The target is a small DUF2922 domain-containing protein from Eubacteriales bacteria. Its site centers on the largely helical stretch from Ser49 to Asn59, with Val24 to Arg26, Lys62, Arg66 and Asn81 to Lys83 around it.

Target sequence: MKLWIKTYVGDKITNSIVLSKKGVSRDVFDEMLKEAVDAFDLSTPVVLSQHFHHFANYNSVKFLPRDFVEPVDFDKLVVENVKED

The binder is an antibody Fv, numbered sequentially along each chain. Its residues carry a heavy-chain or light-chain label, and unlabelled residues belong to the target.

Starting design: VH: DVQLQESGPSLVKPSQTLSLTCSVTGDSSTILYWSWIRKFPGNRLEYMGFVDVDDETEYNPSLKSRISITRDTSKNQYYLDLNSVTTEDTATYYCANGSLEYWGQGTLVTVSA VL: DIVLTQSPATLSVTPGNSVSLSCRASQSVDDYLHWYQQKSHESPRLLIKYTSQSLSGIPSRFSGSGSGTDFTLSINSVETEDFGMYFCQQDLTSLSTFGGGTKLEIK

This is the structural model for those sequences.
Amino acid sequence: MKLWIKTYVGDKITNSIVLSKKGVSRDVFDEMLKEAVDAFDLSTPVVLSQHFHHFANYNSVKFLPRDFVEPVDFDKLVVENVKED
Amino acid sequence: DVQLQESGPSLVKPSQTLSLTCSVTGDSSTILYWSWIRKFPGNRLEYMGFVDVDDETEYNPSLKSRISITRDTSKNQYYLDLNSVTTEDTATYYCANGSLEYWGQGTLVTVSA
Amino acid sequence: DIVLTQSPATLSVTPGNSVSLSCRASQSVDDYLHWYQQKSHESPRLLIKYTSQSLSGIPSRFSGSGSGTDFTLSINSVETEDFGMYFCQQDLTSLSTFGGGTKLEIK
């Protein structure tokens, strides 16, 4: 699974990382999300079943400020499933 | 390319269990959620529930404990069991992936004494 | 539960004219609102995802707009192949709900 994980303020990307791991599961998704937010110096957002559902079904999911326990300075964090070469 | 196909009985008696199979063919490697939807006479759609890649399920509260969705990864199949059916369960039943982009052709199930 | 109310229930149109179909949600669904077409004897077909995102293979005459609770599917210059049922669907939560549908028919 290859993910592009970004934060946005308006239309501008403020953080960006591309990660690759073997497997397609909720656990692999959670691991990759944690790795990305750690790299951005952010806490991990609250991941609900609907977040993985959206990611799995639409190759993209967004986390809004309300999904983070601590305040954040971006409008959204987006996880995209990127096609592997 | 992914193809889904429903199979099972077209007629079920009241109080029995309605059991349907969805067979998945083609490249299903990106499908992580397997859904059942039904369409009643009068064109009303109802999302019934899903099973996911971790075998976790969520079901429409209107179906409560009557519904079970399971899968068999060795056969590329997933299943719907609906217990204690009544004539109100008469509908066309569809299987679909989680995003509801890939649908089976649908199978009409009539519940009649 | 999130209730989706579609209007009108039936829409009669002469081919070549443009139409708009309405979907109203009982509470905000953000942009997690999707549109489907179902022709007679066919399975539903995804037309628009995330309110306004087009899909490959869907004619450009179909477009979506709206936000929060009020959503619109627009069909510019309706063609005879477009007649059938149209449904909105939300999946803000994992358990999806559908609108009651709009039947598009020839006037």

Each candidate is made from the working design, the best so far, and compared with it. All structures and outcomes here are computed, with a structure prediction model's score for the interface standing in for a laboratory measurement.

The first candidate changes heavy-chain serine 99 to proline in CDR-H3, where the serine rests on the target's Asn57 and Tyr58 and makes a backbone hydrogen bond to Asn57. Predicted affinity falls. The model cannot place this variant with confidence, but proline's rigid ring and missing backbone NH may suit this loop poorly.

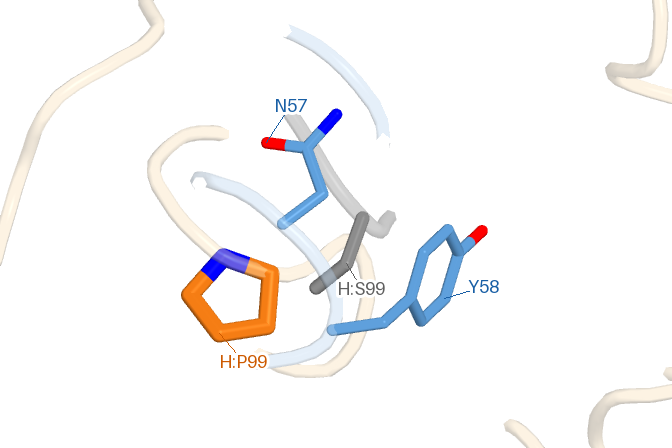
Heavy-chain serine 99 to proline, overlaid on the earlier pose near Asn57 and Tyr58, with the old side chain gray, the new one orange and target residues blue. Only one of the repeated predictions is pictured each time, with dashes for its possible hydrogen bonds; only those that persist from model to model count as bonds in the text.

In CDR-H2, heavy-chain aspartate 54 only grazes the target's Ser25 and Arg26. Changing it to asparagine gives what is expected to be a weaker binder. No reliable pose emerges, though losing a negative charge near an arginine is a plausible cost.

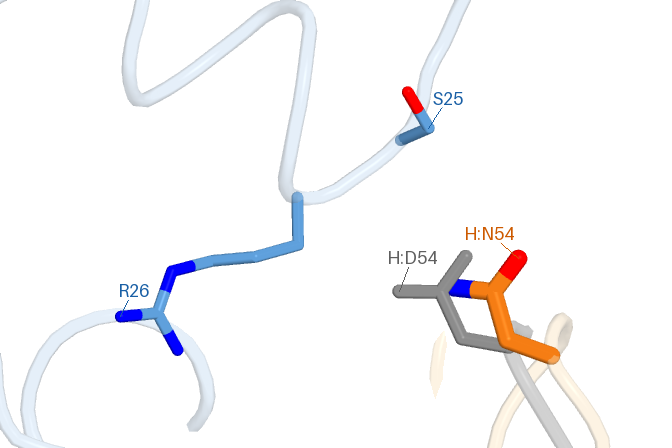
Heavy-chain aspartate 54 to asparagine, overlaid on the earlier pose beside Ser25 and Arg26.

Two swaps come together next: light-chain tyrosine 32 to glutamine and light-chain glutamine 89 to methionine. The tyrosine, in CDR-L1, lies against the target's His54, while the glutamine, in CDR-L3, has no lasting contact. The modelled interaction gets weaker. The pose is uncertain, and neither swap can be blamed individually.

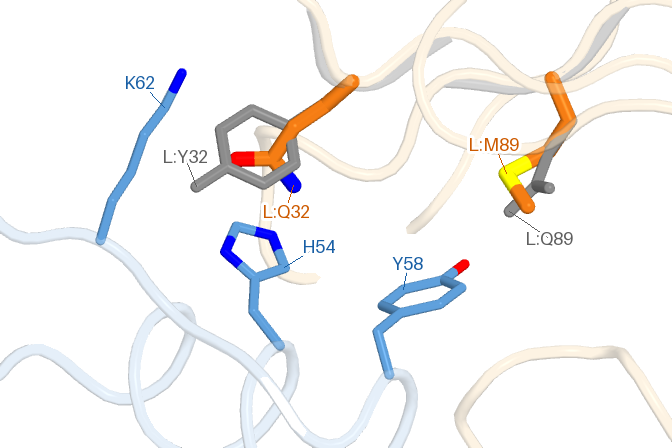
Light-chain tyrosine 32 to glutamine and glutamine 89 to methionine, overlaid on the earlier pose with His54, Tyr58 and Lys62.

Another candidate changes only light-chain tyrosine 32 to aspartate, replacing the same ring on His54. It is inferior by the score and has no dependable pose. Both replacements tried here are polar and non-aromatic, which suggests that the histidine favors a broad ring as its neighbor.

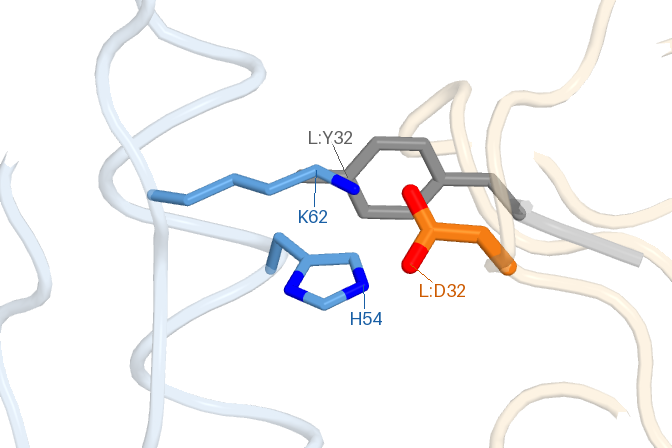
Light-chain tyrosine 32 to aspartate, with His54 and Lys62.

Heavy-chain valine 53 to leucine, in CDR-H2, is paired with light-chain threonine 93 to alanine, in CDR-L3. The valine brushes the target's Val24 and Ser25, and the threonine brushes Gln50. Predicted affinity drops. With no trustworthy pose, the contacts cannot explain why, and the starting design stays in place.

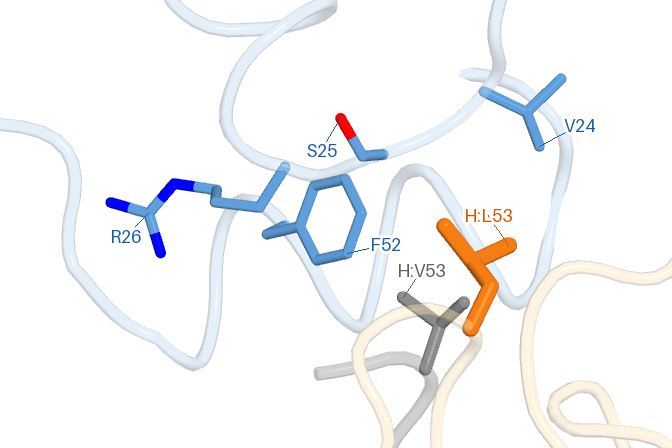
Heavy-chain valine 53 to leucine, with Val24, Ser25, Arg26 and Phe52.

In CDR-H1, a swap takes heavy-chain tyrosine 33 to asparagine, removing a ring that sits against the target's Phe52, His53 and Ala56. The modelled interaction gets stronger, and this becomes the working design. The asparagine still touches Ala56 and hydrogen bonds to His53 and Asn57. Nearby, heavy-chain Asp27 gains a salt bridge to Lys83 and heavy-chain Thr30 reaches Asn59 and Lys83, while heavy-chain Glu58 loses its bond to Ser49. The smaller, polar side chain probably lets the loop settle closer.

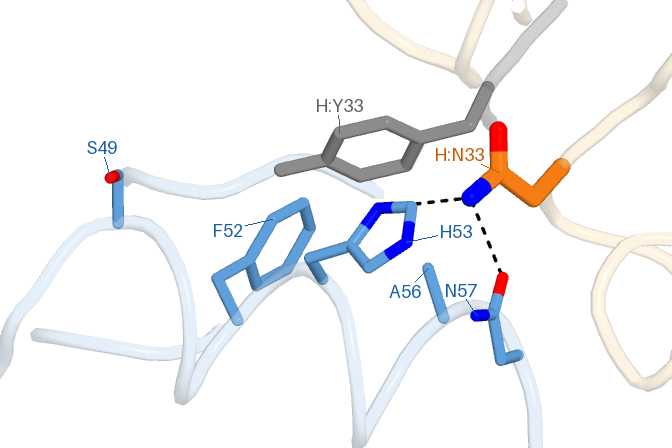
Heavy-chain tyrosine 33 to asparagine, with Phe52, His53, Ala56 and Asn57.

Next door, heavy-chain leucine 32 nestles against the target's Val24, Phe55 and Ala56. Changing it to tyrosine lowers predicted affinity, so the leucine stays. The tyrosine keeps those contacts and adds a hydrogen bond to Asn81, but heavy-chain Thr30 comes away from Lys83. In this setting, the larger ring may gain its bond at a neighbor's expense.

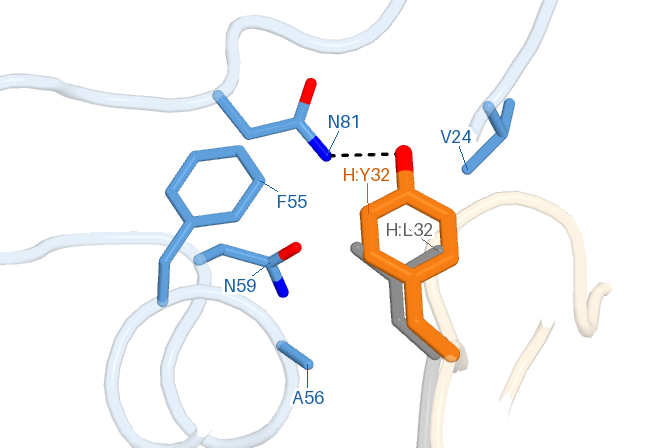
Heavy-chain leucine 32 to tyrosine, with Val24, Phe55, Ala56 and Asn81.

Heavy-chain threonine 30 to arginine alters that CDR-H1 neighbor, which touches Lys83 and bonds to Asn59 through its backbone. The candidate is expected to be a stronger binder and is carried forward. Arginine preserves both contacts, lies along Asn59 and hydrogen bonds to the backbone of Asn81. Its length likely brings its hydrogen bond donors to a spot that threonine cannot reach.

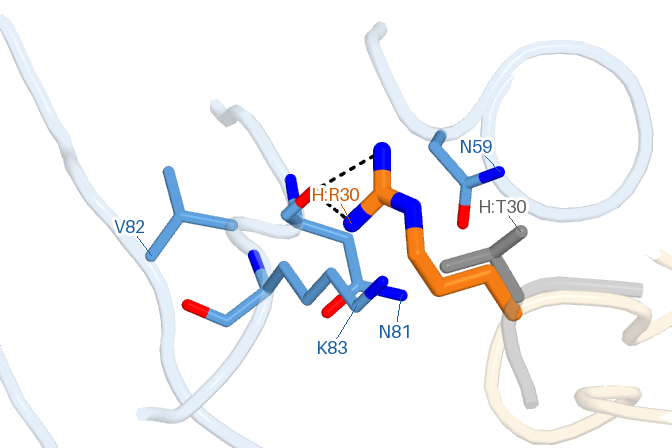
Heavy-chain threonine 30 to arginine, with Asn59, Asn81, Val82 and Lys83.

The following candidate combines heavy-chain phenylalanine 50 to tyrosine with heavy-chain glycine 98 to leucine. The phenylalanine, in CDR-H2, leans on the target's His53, and the glycine, in CDR-H3, now only skims Asn57. Predicted affinity falls sharply. The new residues make much the same contacts, which leaves the loss unexplained. Crowding where the glycine sat is possible, but the swaps are not separated.

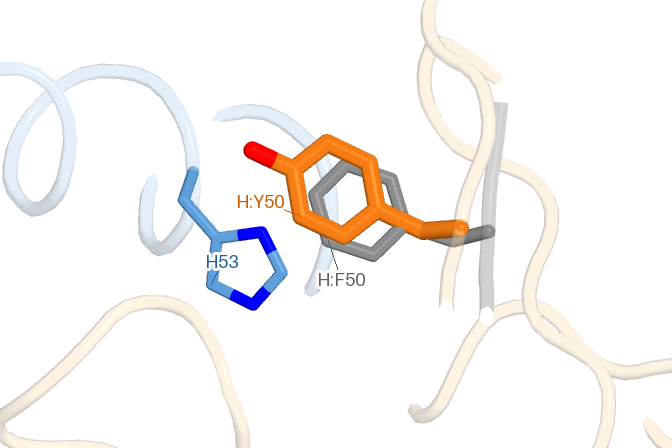
Heavy-chain phenylalanine 50 to tyrosine, beside His53.

Changing heavy-chain arginine 30 to aspartate replaces the side chain that spans Asn59, Asn81 and Lys83. The result is inferior by the score. Only the backbone bond to Asn59 survives, and no salt bridge forms with Lys83. Reach seems to matter more here than a charge opposite to the lysine's.

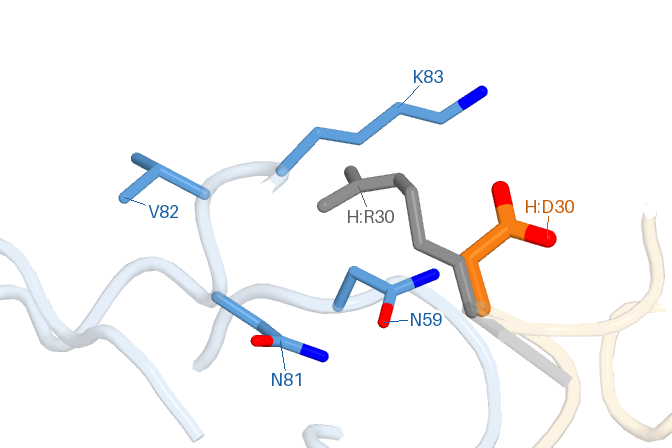
Heavy-chain arginine 30 to aspartate, with Asn59, Asn81, Val82 and Lys83.

In the working design, heavy-chain valine 53 sits against the target's Val24 and Phe52. With a swap to aspartate, the modelled interaction gets much weaker. The aspartate keeps Val24 but loses Phe52, and a charge is probably costly on this greasy patch. The earlier candidate with leucine also lost, so hydrophobicity alone may not suffice.

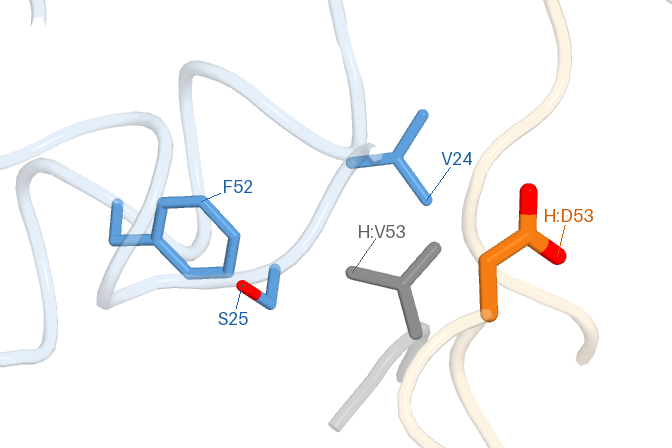
Heavy-chain valine 53 to aspartate, with Val24, Ser25 and Phe52.

Light-chain tyrosine 50 to leucine, in CDR-L2, comes with light-chain aspartate 91 to phenylalanine, in CDR-L3. Both original residues press on the target's Tyr58, and the aspartate also hydrogen bonds to it and, through its backbone, to His54. This candidate is expected to be a far weaker binder. The leucine makes no stable contact, and the phenylalanine touches His54 and Tyr58 without bonding to either. Either loss could be responsible.

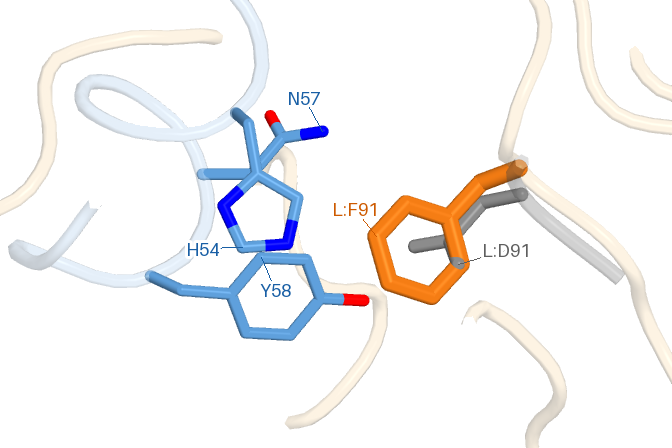
Light-chain aspartate 91 to phenylalanine, with His54, Asn57 and Tyr58.

Heavy-chain leucine 32 to phenylalanine is then tried with light-chain aspartate 91 to serine, altering the contacts with Val24, Phe55 and Ala56 on one side and His54 and Tyr58 on the other. Predicted affinity drops steeply. The phenylalanine trades Phe55 for Asn81. The serine keeps the backbone bond to His54 but not the bond to Tyr58, and light-chain His34 loses its own bond to that tyrosine, among other shifts. Disrupted bonding around Tyr58 is a theme shared with the previous candidate, though neither isolates it.

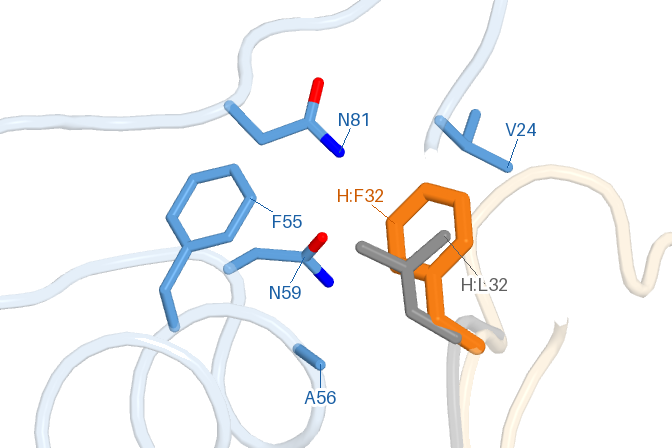
Heavy-chain leucine 32 to phenylalanine, with Val24, Phe55, Ala56 and Asn81.

Light-chain leucine 92 to aspartate changes a CDR-L3 residue that makes only glancing contact with the target's His54. The modelled interaction weakens. The aspartate just brushes Gln50, and light-chain Ser94 slips off His53, so the leucine may help position its loop.

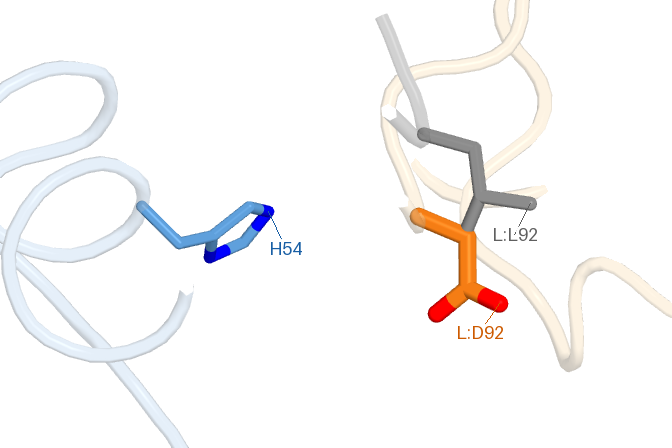
Light-chain leucine 92 to aspartate, near His54.

Light-chain tyrosine 50 to tryptophan revisits the CDR-L2 ring that rests on Tyr58. This candidate is superior by the score and becomes the working design. Tryptophan has the same partner, and its broader face likely covers it better. That would also fit leucine's failure to hold the contact.

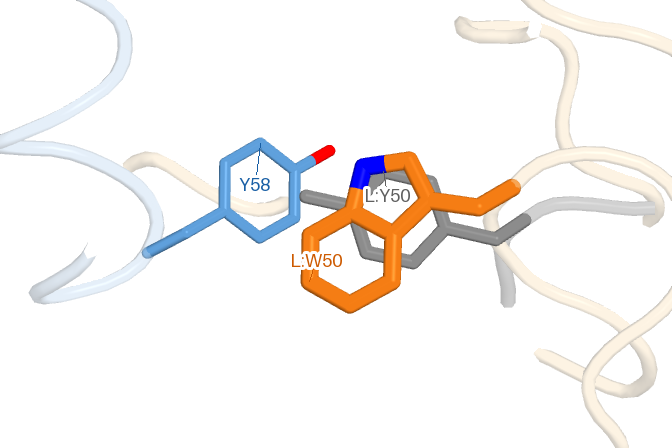
Light-chain tyrosine 50 to tryptophan, against Tyr58.

Heavy-chain glycine 98 to glutamate adds a side chain where CDR-H3 passes lightly over Asn57. Predicted affinity falls a long way. The glutamate does settle against Asn57, and light-chain Tyr32 picks up Lys62, so added contact is no guarantee of improvement. Taken with the leucine candidate, this suggests that the loop needs glycine's small size or backbone freedom.

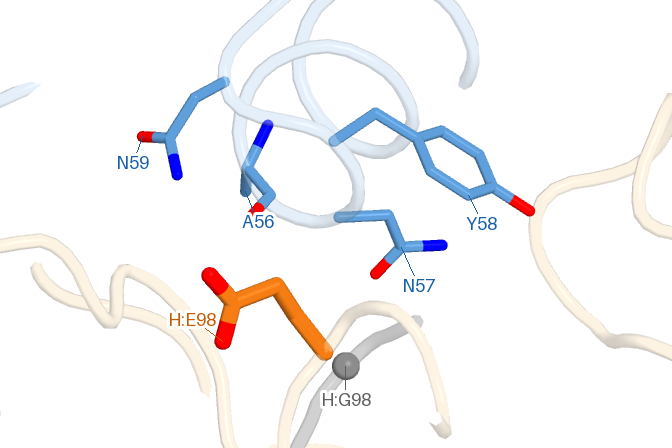
Heavy-chain glycine 98 to glutamate, with Ala56, Asn57, Tyr58 and Asn59.

Heavy-chain leucine 32 to tyrosine returns, now alongside heavy-chain phenylalanine 50 to leucine. The old residues touch Val24, Phe55 and Ala56, and His53, respectively. The modelled interaction strengthens, and both swaps are kept. The tyrosine gives up Phe55 and bonds to Asn81, while heavy-chain Arg30 adds a bond to the backbone of Val82. The new leucine hardly meets His53, whose hydrogen bond passes from heavy-chain Asn33 to heavy-chain Asp52.

The tyrosine lost on its own earlier, so its value appears to depend on its surroundings. Heavy-chain Arg30 and light-chain Trp50 have also arrived since then, so the leucine cannot take sole credit.

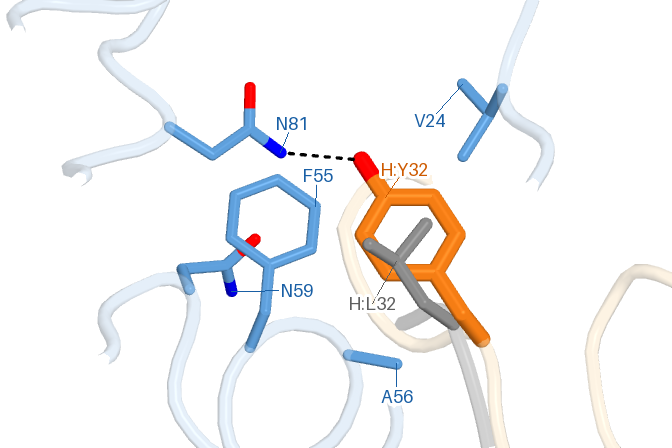
Heavy-chain leucine 32 to tyrosine, with Val24, Phe55, Ala56 and Asn81.

Heavy-chain arginine 30 to serine shortens the residue that contacts Asn59, Lys83 and the backbones of Asn81 and Val82. The candidate is expected to be a weaker binder, and the arginine stays. Serine merely grazes Asn59, although heavy-chain Glu58 regains its bond to Ser49. Like threonine and aspartate, it is probably too short to reach the target's backbone.

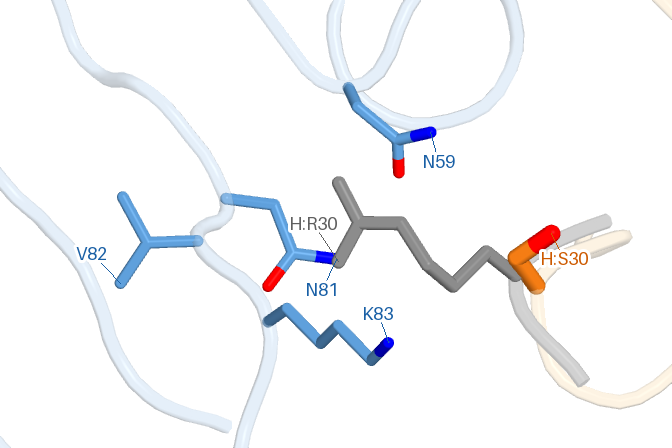
Heavy-chain arginine 30 to serine, with Asn59, Asn81, Val82 and Lys83.

The best design overall carries heavy-chain Arg30, Tyr32, Asn33 and Leu50 together with light-chain Trp50. Its interface is modelled with confidence, and it is predicted to be a far stronger binder than the starting design.

Final design: VH: DVQLQESGPSLVKPSQTLSLTCSVTGDSSRIYNWSWIRKFPGNRLEYMGLVDVDDETEYNPSLKSRISITRDTSKNQYYLDLNSVTTEDTATYYCANGSLEYWGQGTLVTVSA VL: DIVLTQSPATLSVTPGNSVSLSCRASQSVDDYLHWYQQKSHESPRLLIKWTSQSLSGIPSRFSGSGSGTDFTLSINSVETEDFGMYFCQQDLTSLSTFGGGTKLEIK

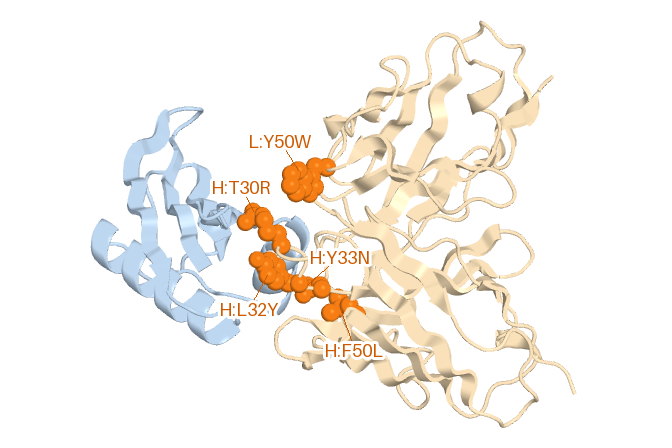
The whole final complex, with the target pale blue, the binder pale orange and the side chains that differ from the start as orange spheres.

Along the target's central helix, the predictions favor aromatic cover combined with well-placed hydrogen bonds. Tyr58 takes a broad ring at light-chain 50 and bonds from light-chain His34 and Asp91, while His54 takes the ring of light-chain Tyr32. Asn57 suits a small polar partner at heavy-chain 33, and His53 bonds to heavy-chain Asp52 and light-chain Ser94.

Around the edges, they favor a long hydrogen bond donor at heavy-chain 30 for the backbone of Asn81 and Val82, a compact hydrophobic residue at heavy-chain 53 for Val24 and Phe52, and aspartate at heavy-chain 54 near Arg26. Tyrosine at heavy-chain 32 is favored only in the company of the other retained swaps. Light-chain Asp30 and Asp31 form salt bridges with Arg66 and Lys62 in both the starting and final models, though neither is tested.

The predictions argue against bulky replacements for heavy-chain Gly98, proline at heavy-chain 99, short side chains at heavy-chain 30, and aspartate at heavy-chain 53 or light-chain 32 or 92.